# A minibinder against a STAS/SEC14 domain

The chemical problem at this site is to cover a mixed surface, where nonpolar side chains from strands and a helix lie beside loops that offer backbone polar groups and a positive charge. The target is a STAS/SEC14 domain-containing protein from Alphaproteobacteria, and the binder is a helical miniprotein of 94 residues. All structures and effects on binding described here come from computational prediction, not from laboratory measurement.

Target sequence: MFSVGHGADHITLALSEGFLCFHLSGEVAPVDIETAMSIAAAAGMLRPDNRVLVDIRKFRGSVDWGMIREMRRYAPWVSRPGQRIRCAYLLPEGFGSFVTILASFFPGARHRAFRDQASALRWLAETRAAA

Starting binder: MDEKLFKILKKIAFRILAEIIKEIEKGGGDDDTEKEAINALQTQIRSQYRRVRKDTNVNPSDDEEDEELDEFVKEFAEFATDLIKFIKEWKKSR

Here is the predicted structure of the unmutated complex.
């Protein structure tokens, strides 16, 4: 795994059961999130068939929706329908609209929230696409 | 080290690292190429930071700051080594 940030305020990339997982902690700055994404892009980790877990249960910062929209430059295919991308989310309390807003920004991916990592990884591992 | 200069140092370091990762990805990533890339990373970070430090007209001659730069570069090289190992692990899992 590797981390970008400062102390308790960081983003970590890890592998769990072969899936790329993003773990956000504390008040991680938008610039550190962008840095981690630029590294992932440079390493060829951002692909049109990605299945990823995004864990923000420990995130304490403010959501920067402008920065999130700009992340499309690292994965432009998420703006196009018909992609086989799955994004599973682990959310803290009070994030009820998060997935709905992401789906409006990134229509090329399926976005689904889960209560626990095991359920998220089972969904990411499904071999049959839901019609 | 001055807070503004430290932010500049980090920006330089991560920019160069991203460029080097692209080159390793293109070249297949053997051990000798990776060692050369880590050495070039350290050299390029020092060179570009010192140029920027001079251009910002901040007090440039400070033995303590040069020691802090060397510590940062060594620690950043260890981070880059661990990152390359993670990238390899990811490639095996694909």
């Amino acid at each position: 795994m590797f981390s970008v940030g400062h102390g308790a305020d960081h983003i970590t990339l890890a592998l769990s059961e072969g899936f790329l997982c993003f773990h956000l902690s504390g008040e991680v700055a938008p610039v550190d999130i962008e840095t981690a994404m630029s590294i992932a892009a440079a390493a060829g980790m951002l692909r049109p068939d990605n299945r990823v877990l995004v864990d923000i249960r420990k995130f304490r910062g403010s959501v920067d929706w402008g920065m999130i929209r700009e992340m499309r430059r690292y994965a432009p295919w998420v703006s196009r329908p018909g992609q086989r991308i799955r994004c599973a989310y682990l959310l803290p309390e009070g994030f009820g609209s998060f997935v709905t807003i992401l789906a409006s920004f990134f229509p090329g991916a399926r976005h689904r929230a889960f209560r626990d990592q095991a359920s998220a990884l089972r969904w990411l591992a499904e071999t049959r696409a839901a019609a | 080290m001055d807070e503004k200069l430290f932010k500049i140092l980090k920006k330089i370091a991560f920019r160069i690292l991203a460029e080097i990762i692209k080159e390793i990805e293109k070249g297949g990533g053997d051990d000798d190429t990776e060692k050369e890339a880590i050495n070039a990373l350290q050299t390029q970070i020092r060179s570009q930071y010192r140029r920027v430090r001079k251009d910002t007209n901040v007090n440039p001659s400070d033995d303590e700051e040069d020691e802090e730069l060397d510590e940062f570069v060594k620690e950043f090289a260890e981070f880059a080594t661990d990152l390359i190992k993670f990238i390899k692990e990811w490639k095996k899992s694909r």

Initially, binder helix 1 lies against target Thr35, Ile39, Ala42 and Ala43, while helix 3 runs from target Phe2 toward Leu15 and Met45. Each step mutates the reference, the best design so far, and is judged against it.

## Helix 3 and the C-terminus

In step 1, the binder is changed by E25A+W90H. What follows for predicted binding is severe impairment. Glu25, on helix 1, only grazes target Ala42 and Ala43, whereas Trp90, on helix 3, packs against Leu15, Gly44 and Met45. The variant has no reliable pose. The smaller, more polar histidine plausibly covers this patch poorly, although neither mutation is tested alone.

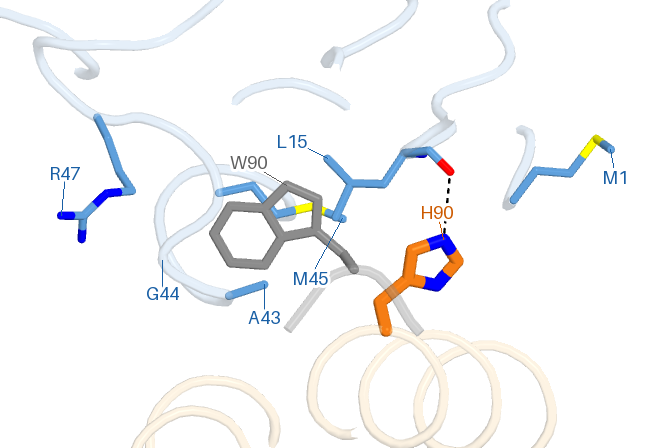
W90H near target Leu15, Gly44 and Met45, with the old side chain in gray, the new one in orange and target residues in blue. The close-ups each come from a single predicted structure, whose polar contacts are dashed; the text goes by what most predictions agree on, which may be fewer bonds.

With F14Y+I21V+F86L+R94N in step 2, affinity is expected to increase. On helix 1, Tyr14 keeps target Thr35 and trades Ile39 for Val4, while Val21 preserves packing on Ala42 and Ala43. Leu86 touches Leu13 and Ala14, a narrower patch than phenylalanine covered. Arg94 lay near the like charge of target Arg47; Asn94 instead hydrogen-bonds to the Gly18 backbone and, through its own backbone, to Arg47. Binder Leu17 also gains contact with target Phe2. Relief of repulsion may contribute, but the credit cannot be divided. All four mutations enter the reference.

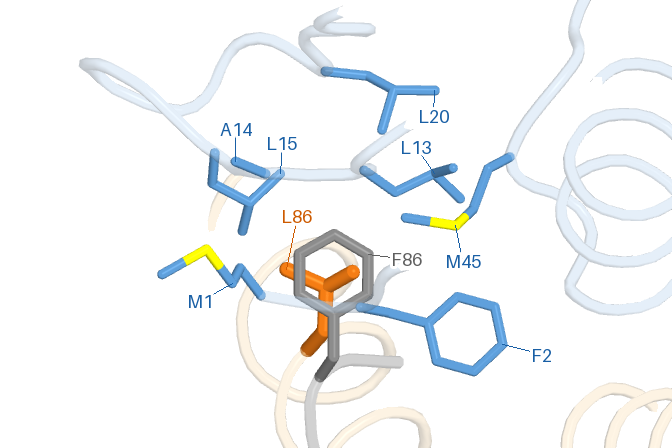
F86L among target Phe2, Leu13, Ala14, Leu15 and Met45.

Binding-wise, the L83D variant of step 3 is predicted to be greatly impaired. Leu83 packs between target Phe2 and Ile39, and with aspartate no dependable pose emerges. A carboxylate here would presumably shed water without finding a polar partner.

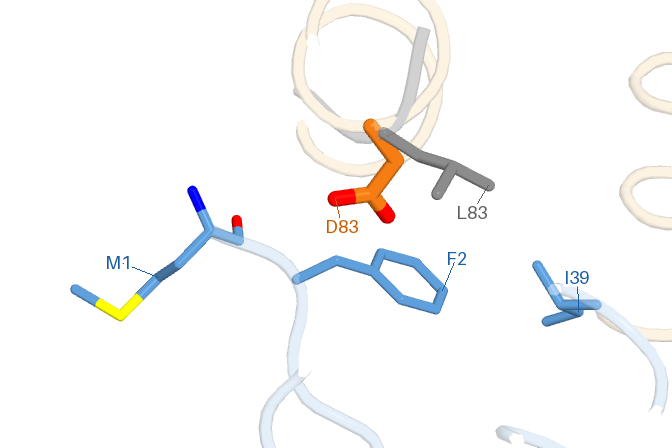
L83D beside target Phe2 and Ile39, with the variant laid onto the earlier design's pose.

In step 4, L86V+N94D renders the modelled binder far less sticky toward the target, and its placement becomes uncertain. Valine may be too short to reach target Leu13 and Ala14, and it favors helices less than leucine does. Aspartate lacks the amide with which Asn94 can donate a hydrogen bond to the Gly18 backbone. Either could be responsible.

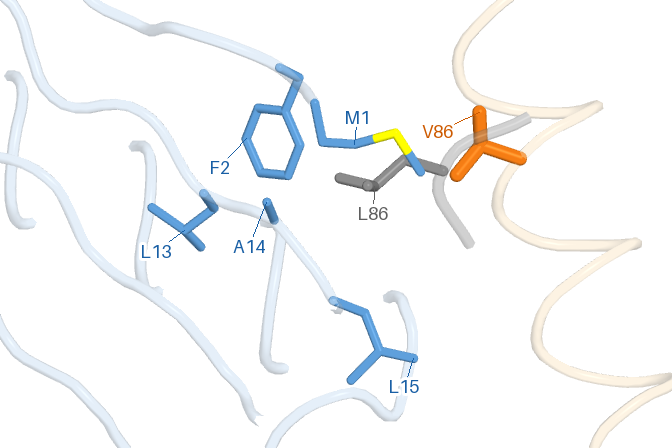
L86V near target Leu13, Ala14 and Leu15.

## The strand edge and the periphery

The F79S variant of step 5 is predicted to bind much more tightly than the reference. Phe79, on helix 3, packs on target Phe2 and Ser3, whereas serine touches only Phe2. The contacts alone do not explain the gain, though a bulky, rigid ring may hinder seating against this strand. Ser79 is carried forward.

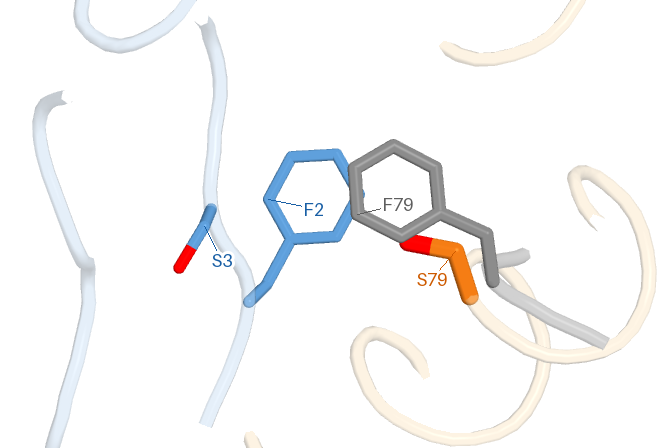
F79S beside target Phe2 and Ser3.

Within the binder, K10S+E25N+S79K+W90Y in step 6 leaves computed affinity about the same. Ser10 gives up a faint contact with target Gly5. Asn25 replaces packing on Ala43 with hydrogen bonds to the Ala42 and Ala43 backbone, and Lys79 keeps Phe2 while bonding to the Ser3 backbone. Tyr90 retains Leu15, Met45 and Arg47 but loses Gly44. Gains and losses may cancel, yet a flexible side chain at 79 and another large aromatic at 90 appear tolerable. The reference stands.

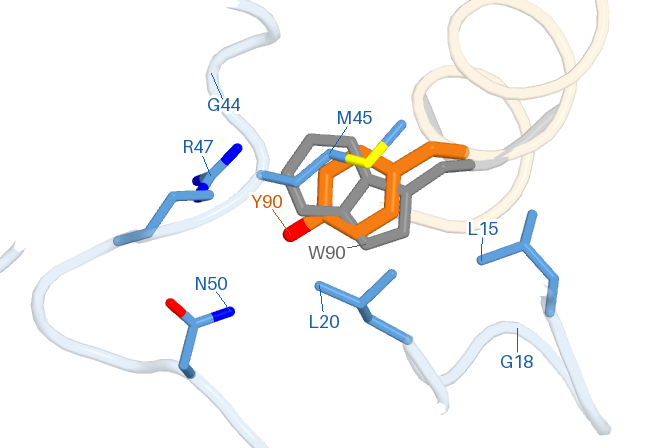
W90Y near target Leu15, Gly44, Met45 and Arg47.

Step 7 changes the binder by T43S, with no net effect on predicted binding. Neither residue at this helix 2 position makes steady contact with the target, so the missing methyl group probably matters little. Thr43 stays.

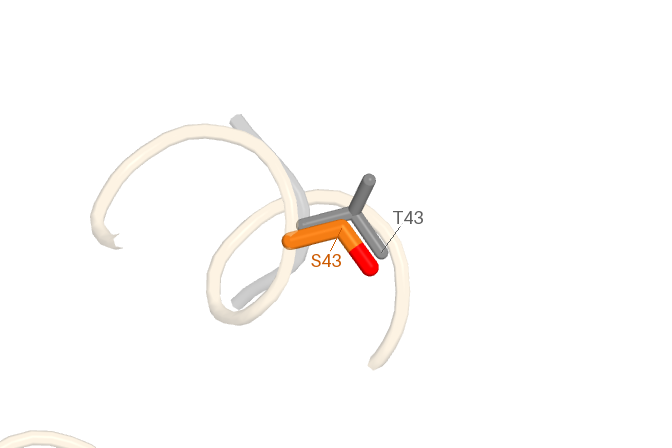
T43S, with no target residue close enough to be drawn.

With K10R+S93L in step 8, affinity is expected to stay put. Where Lys10 skims target Gly5, arginine packs against His6, hydrogen-bonds to it and forms a salt bridge with Asp32. Meanwhile, Leu93 only brushes Gly18, on which serine packed, and binder Lys22 loses Ala42. The new polar contacts may be offset by these losses or by competition from water. Neither mutation is kept.

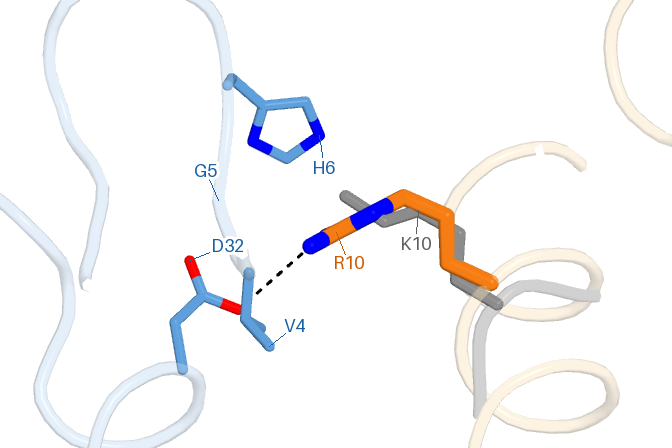
K10R near target Gly5, His6 and Asp32.

## Helix 1 against the target helix

For binding, the A18I+D62T variant of step 9 is predicted to be improved. Ala18 scarcely reaches target Ile39 and Ala42, whereas isoleucine packs on Ile39. Loop position 62 has no steady target contact before or after. Added nonpolar packing is the likelier cause, although an indirect effect of Thr62 cannot be excluded. Both mutations join the reference.

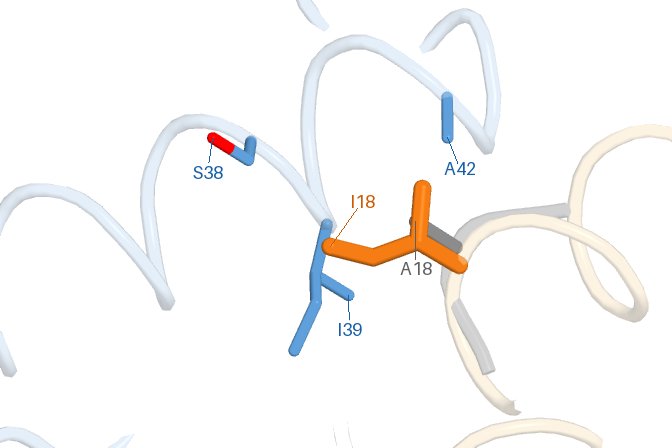
A18I facing target Ser38, Ile39 and Ala42.

In step 10, E25N makes the modelled binder neither more nor less sticky. Glu25 now lightly touches target Ala42, Ala43 and Gly44, and asparagine packs on Ala43 without the hydrogen bonds of step 6. This edge position seems not to need its charge, but the reference is unchanged.

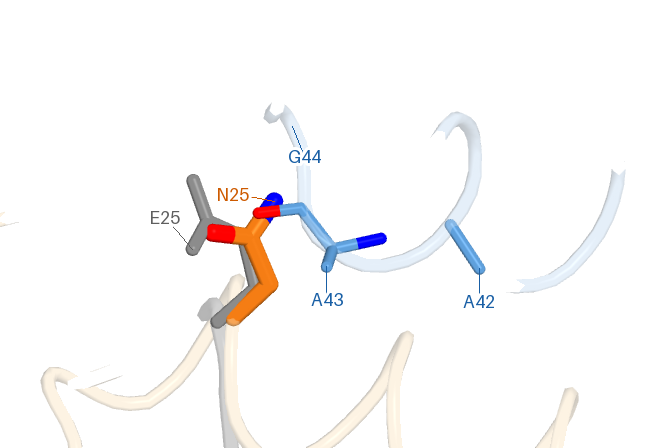
E25N beside target Ala42, Ala43 and Gly44.

## The Phe2 and Leu15 patches

The L17Y+N94E variant of step 11 is expected to bind far less tightly than the reference. Tyr17 adds target Ile39 to the Phe2 contact of leucine, and binder Tyr14 gains a hydrogen bond to the Gly5 backbone. Glu94 exchanges the hydrogen bonds of asparagine for a salt bridge with Arg47. Along helix 3, however, Ser79 loses Phe2, Leu86 loses Met1 and Trp90 loses Gly44. The larger ring may displace that helix, or the salt bridge may be a poor substitute.

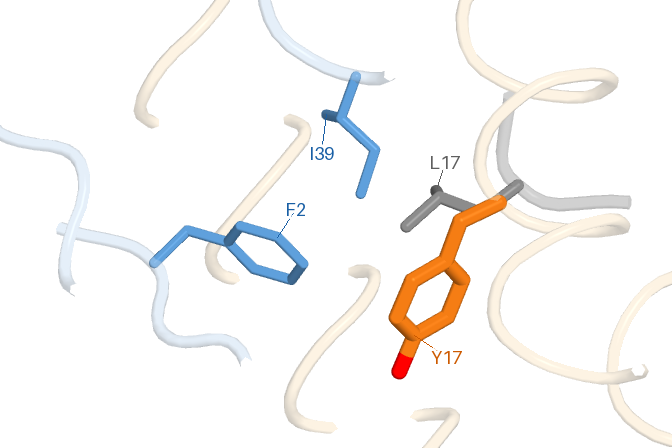
L17Y near target Phe2 and Ile39.

In step 12, E25N+L83Q+W90M+N94W sharply decreases computed affinity. Gln83 keeps target Phe2 but loses Ile39, and Met90 keeps Leu15 and Met45 but loses Gly44 and Arg47. Trp94 packs on Leu15, Gly18 and Arg47 in place of hydrogen bonding, while binder Leu86 leaves Leu13 and Ala14. Since E25N alone is neutral, the other three mutations are the likelier culprits.

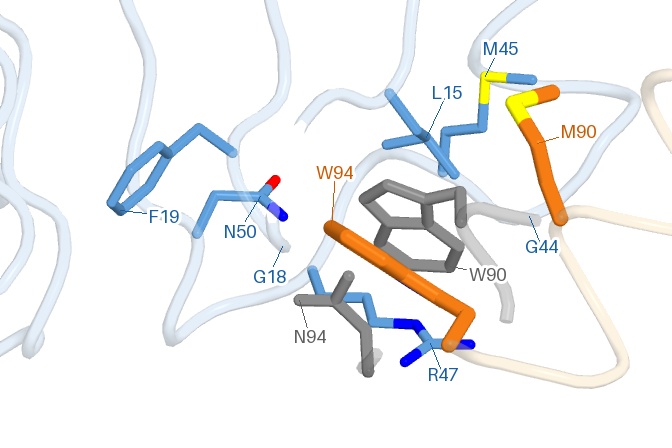
W90M+N94W near target Leu15, Gly18, Met45 and Arg47.

Step 13 changes the binder by I87V+E89R, and predicted binding is essentially unaffected. Valine still packs on target Ala43, and arginine, like glutamate, packs on Leu15. Position 89 probably uses the aliphatic part of its side chain, which would explain the tolerance of charge reversal. The pair is not adopted.

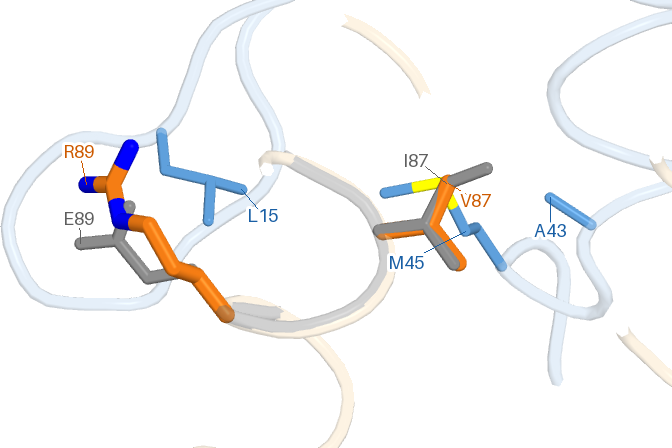
I87V+E89R near target Leu15, Ala43 and Met45.

With L17N+S79N+A80M+L83H in step 14, affinity is expected to fall steeply, and no trustworthy pose remains. In the reference, all four positions touch target Phe2, Ala80 only slightly. Replacing both leucines with polar residues plausibly dismantles the nonpolar pocket around that ring, though crowding by Asn79 or Met80 could also contribute.

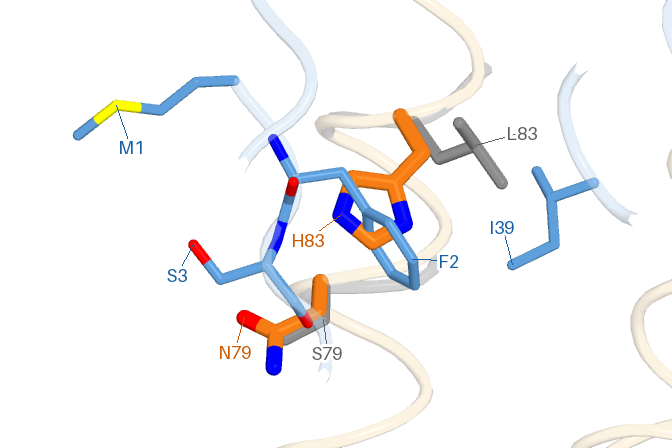
L83H+S79N near target Phe2, Ser3 and Ile39, with the variant laid onto the earlier design's pose.

Binding-wise, the S79A variant of step 15 is predicted to be unchanged. Alanine touches target Phe2 as serine does, suggesting that the gain in step 5 comes from removing the ring and not from adding a hydroxyl. Ser79 remains.

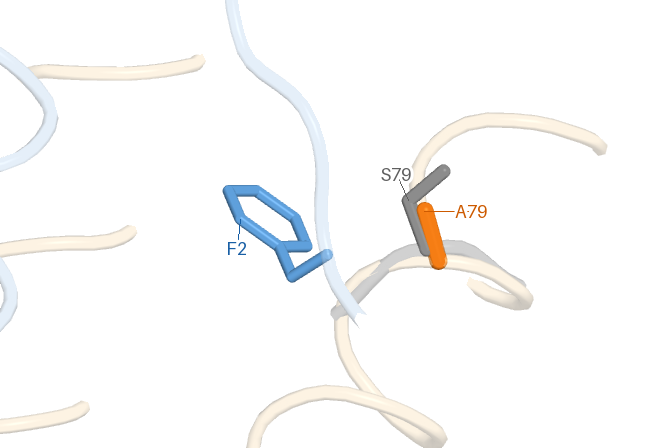
S79A beside target Phe2.

In step 16, Y14L+L17V+K22Y+N94D makes the modelled binder much less sticky. Leu14 keeps target Thr35 but loses Phe2 and Val4, and Val17 no longer holds Phe2. Tyr22 packs on Ala42 as lysine did, while Asp94 trades hydrogen bonds for a salt bridge with Arg47. Binder Lys10 also loses a hydrogen bond that it has by now formed with the Gly5 backbone. Uncovering Phe2 is a plausible cause, but it is not isolated.

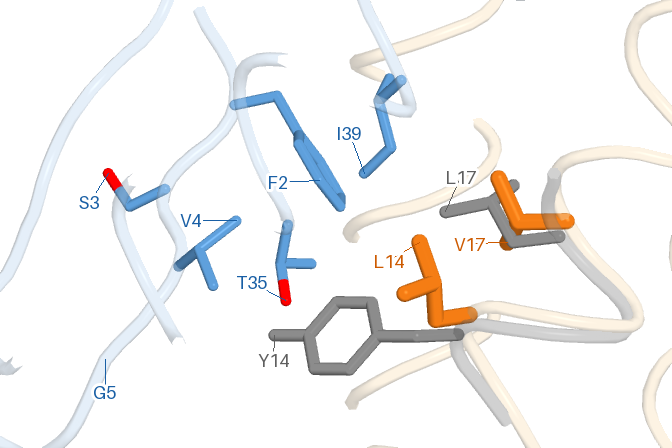
Y14L+L17V near target Phe2, Val4 and Thr35.

## What this target wants

The best design is that of step 9, carrying F14Y+A18I+I21V+D62T+F79S+F86L+R94N. Its interface is modelled with confidence, and it is predicted to bind far better than the starting binder.

Final binder: MDEKLFKILKKIAYRILIEIVKEIEKGGGDDDTEKEAINALQTQIRSQYRRVRKDTNVNPSTDEEDEELDEFVKEFAESATDLIKLIKEWKKSN

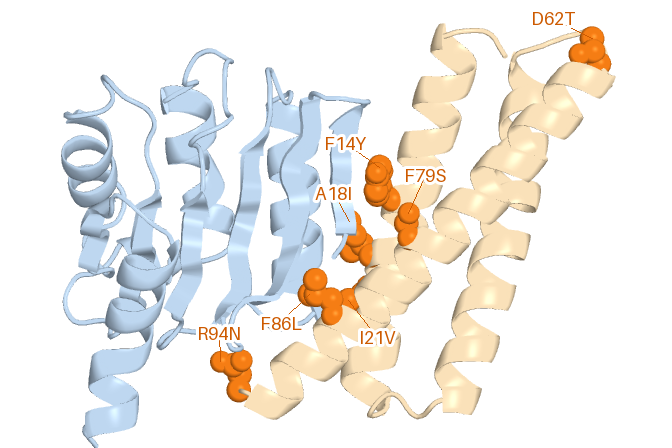
The final complex, with the target in pale blue, the binder in pale orange and side chains that differ from the start as orange spheres.

The predictions favor nonpolar coverage of target Phe2 and Ile39 by binder Tyr14, Leu17, Ile18 and Leu83, with Val21 and Ile87 against Ala43. Position 79 is better served by serine or alanine than by phenylalanine. Around target Leu15 and Met45, they favor leucine at 86 and a large aromatic, tryptophan or possibly tyrosine, at 90. At 94 they favor a neutral amide that can hydrogen-bond to the Gly18 backbone. Binder positions 10, 25, 43 and 89 appear more permissive.

The clearest thing to avoid is aspartate at 83, and other polar residues there also accompany large predicted losses. Shortening residues 14, 17 or 86, enlarging 17, or placing histidine or methionine at 90 is suspect, though seen only in combinations. The same caveat applies to an acid at 94: even when it forms a salt bridge with target Arg47, the design is predicted to bind far worse.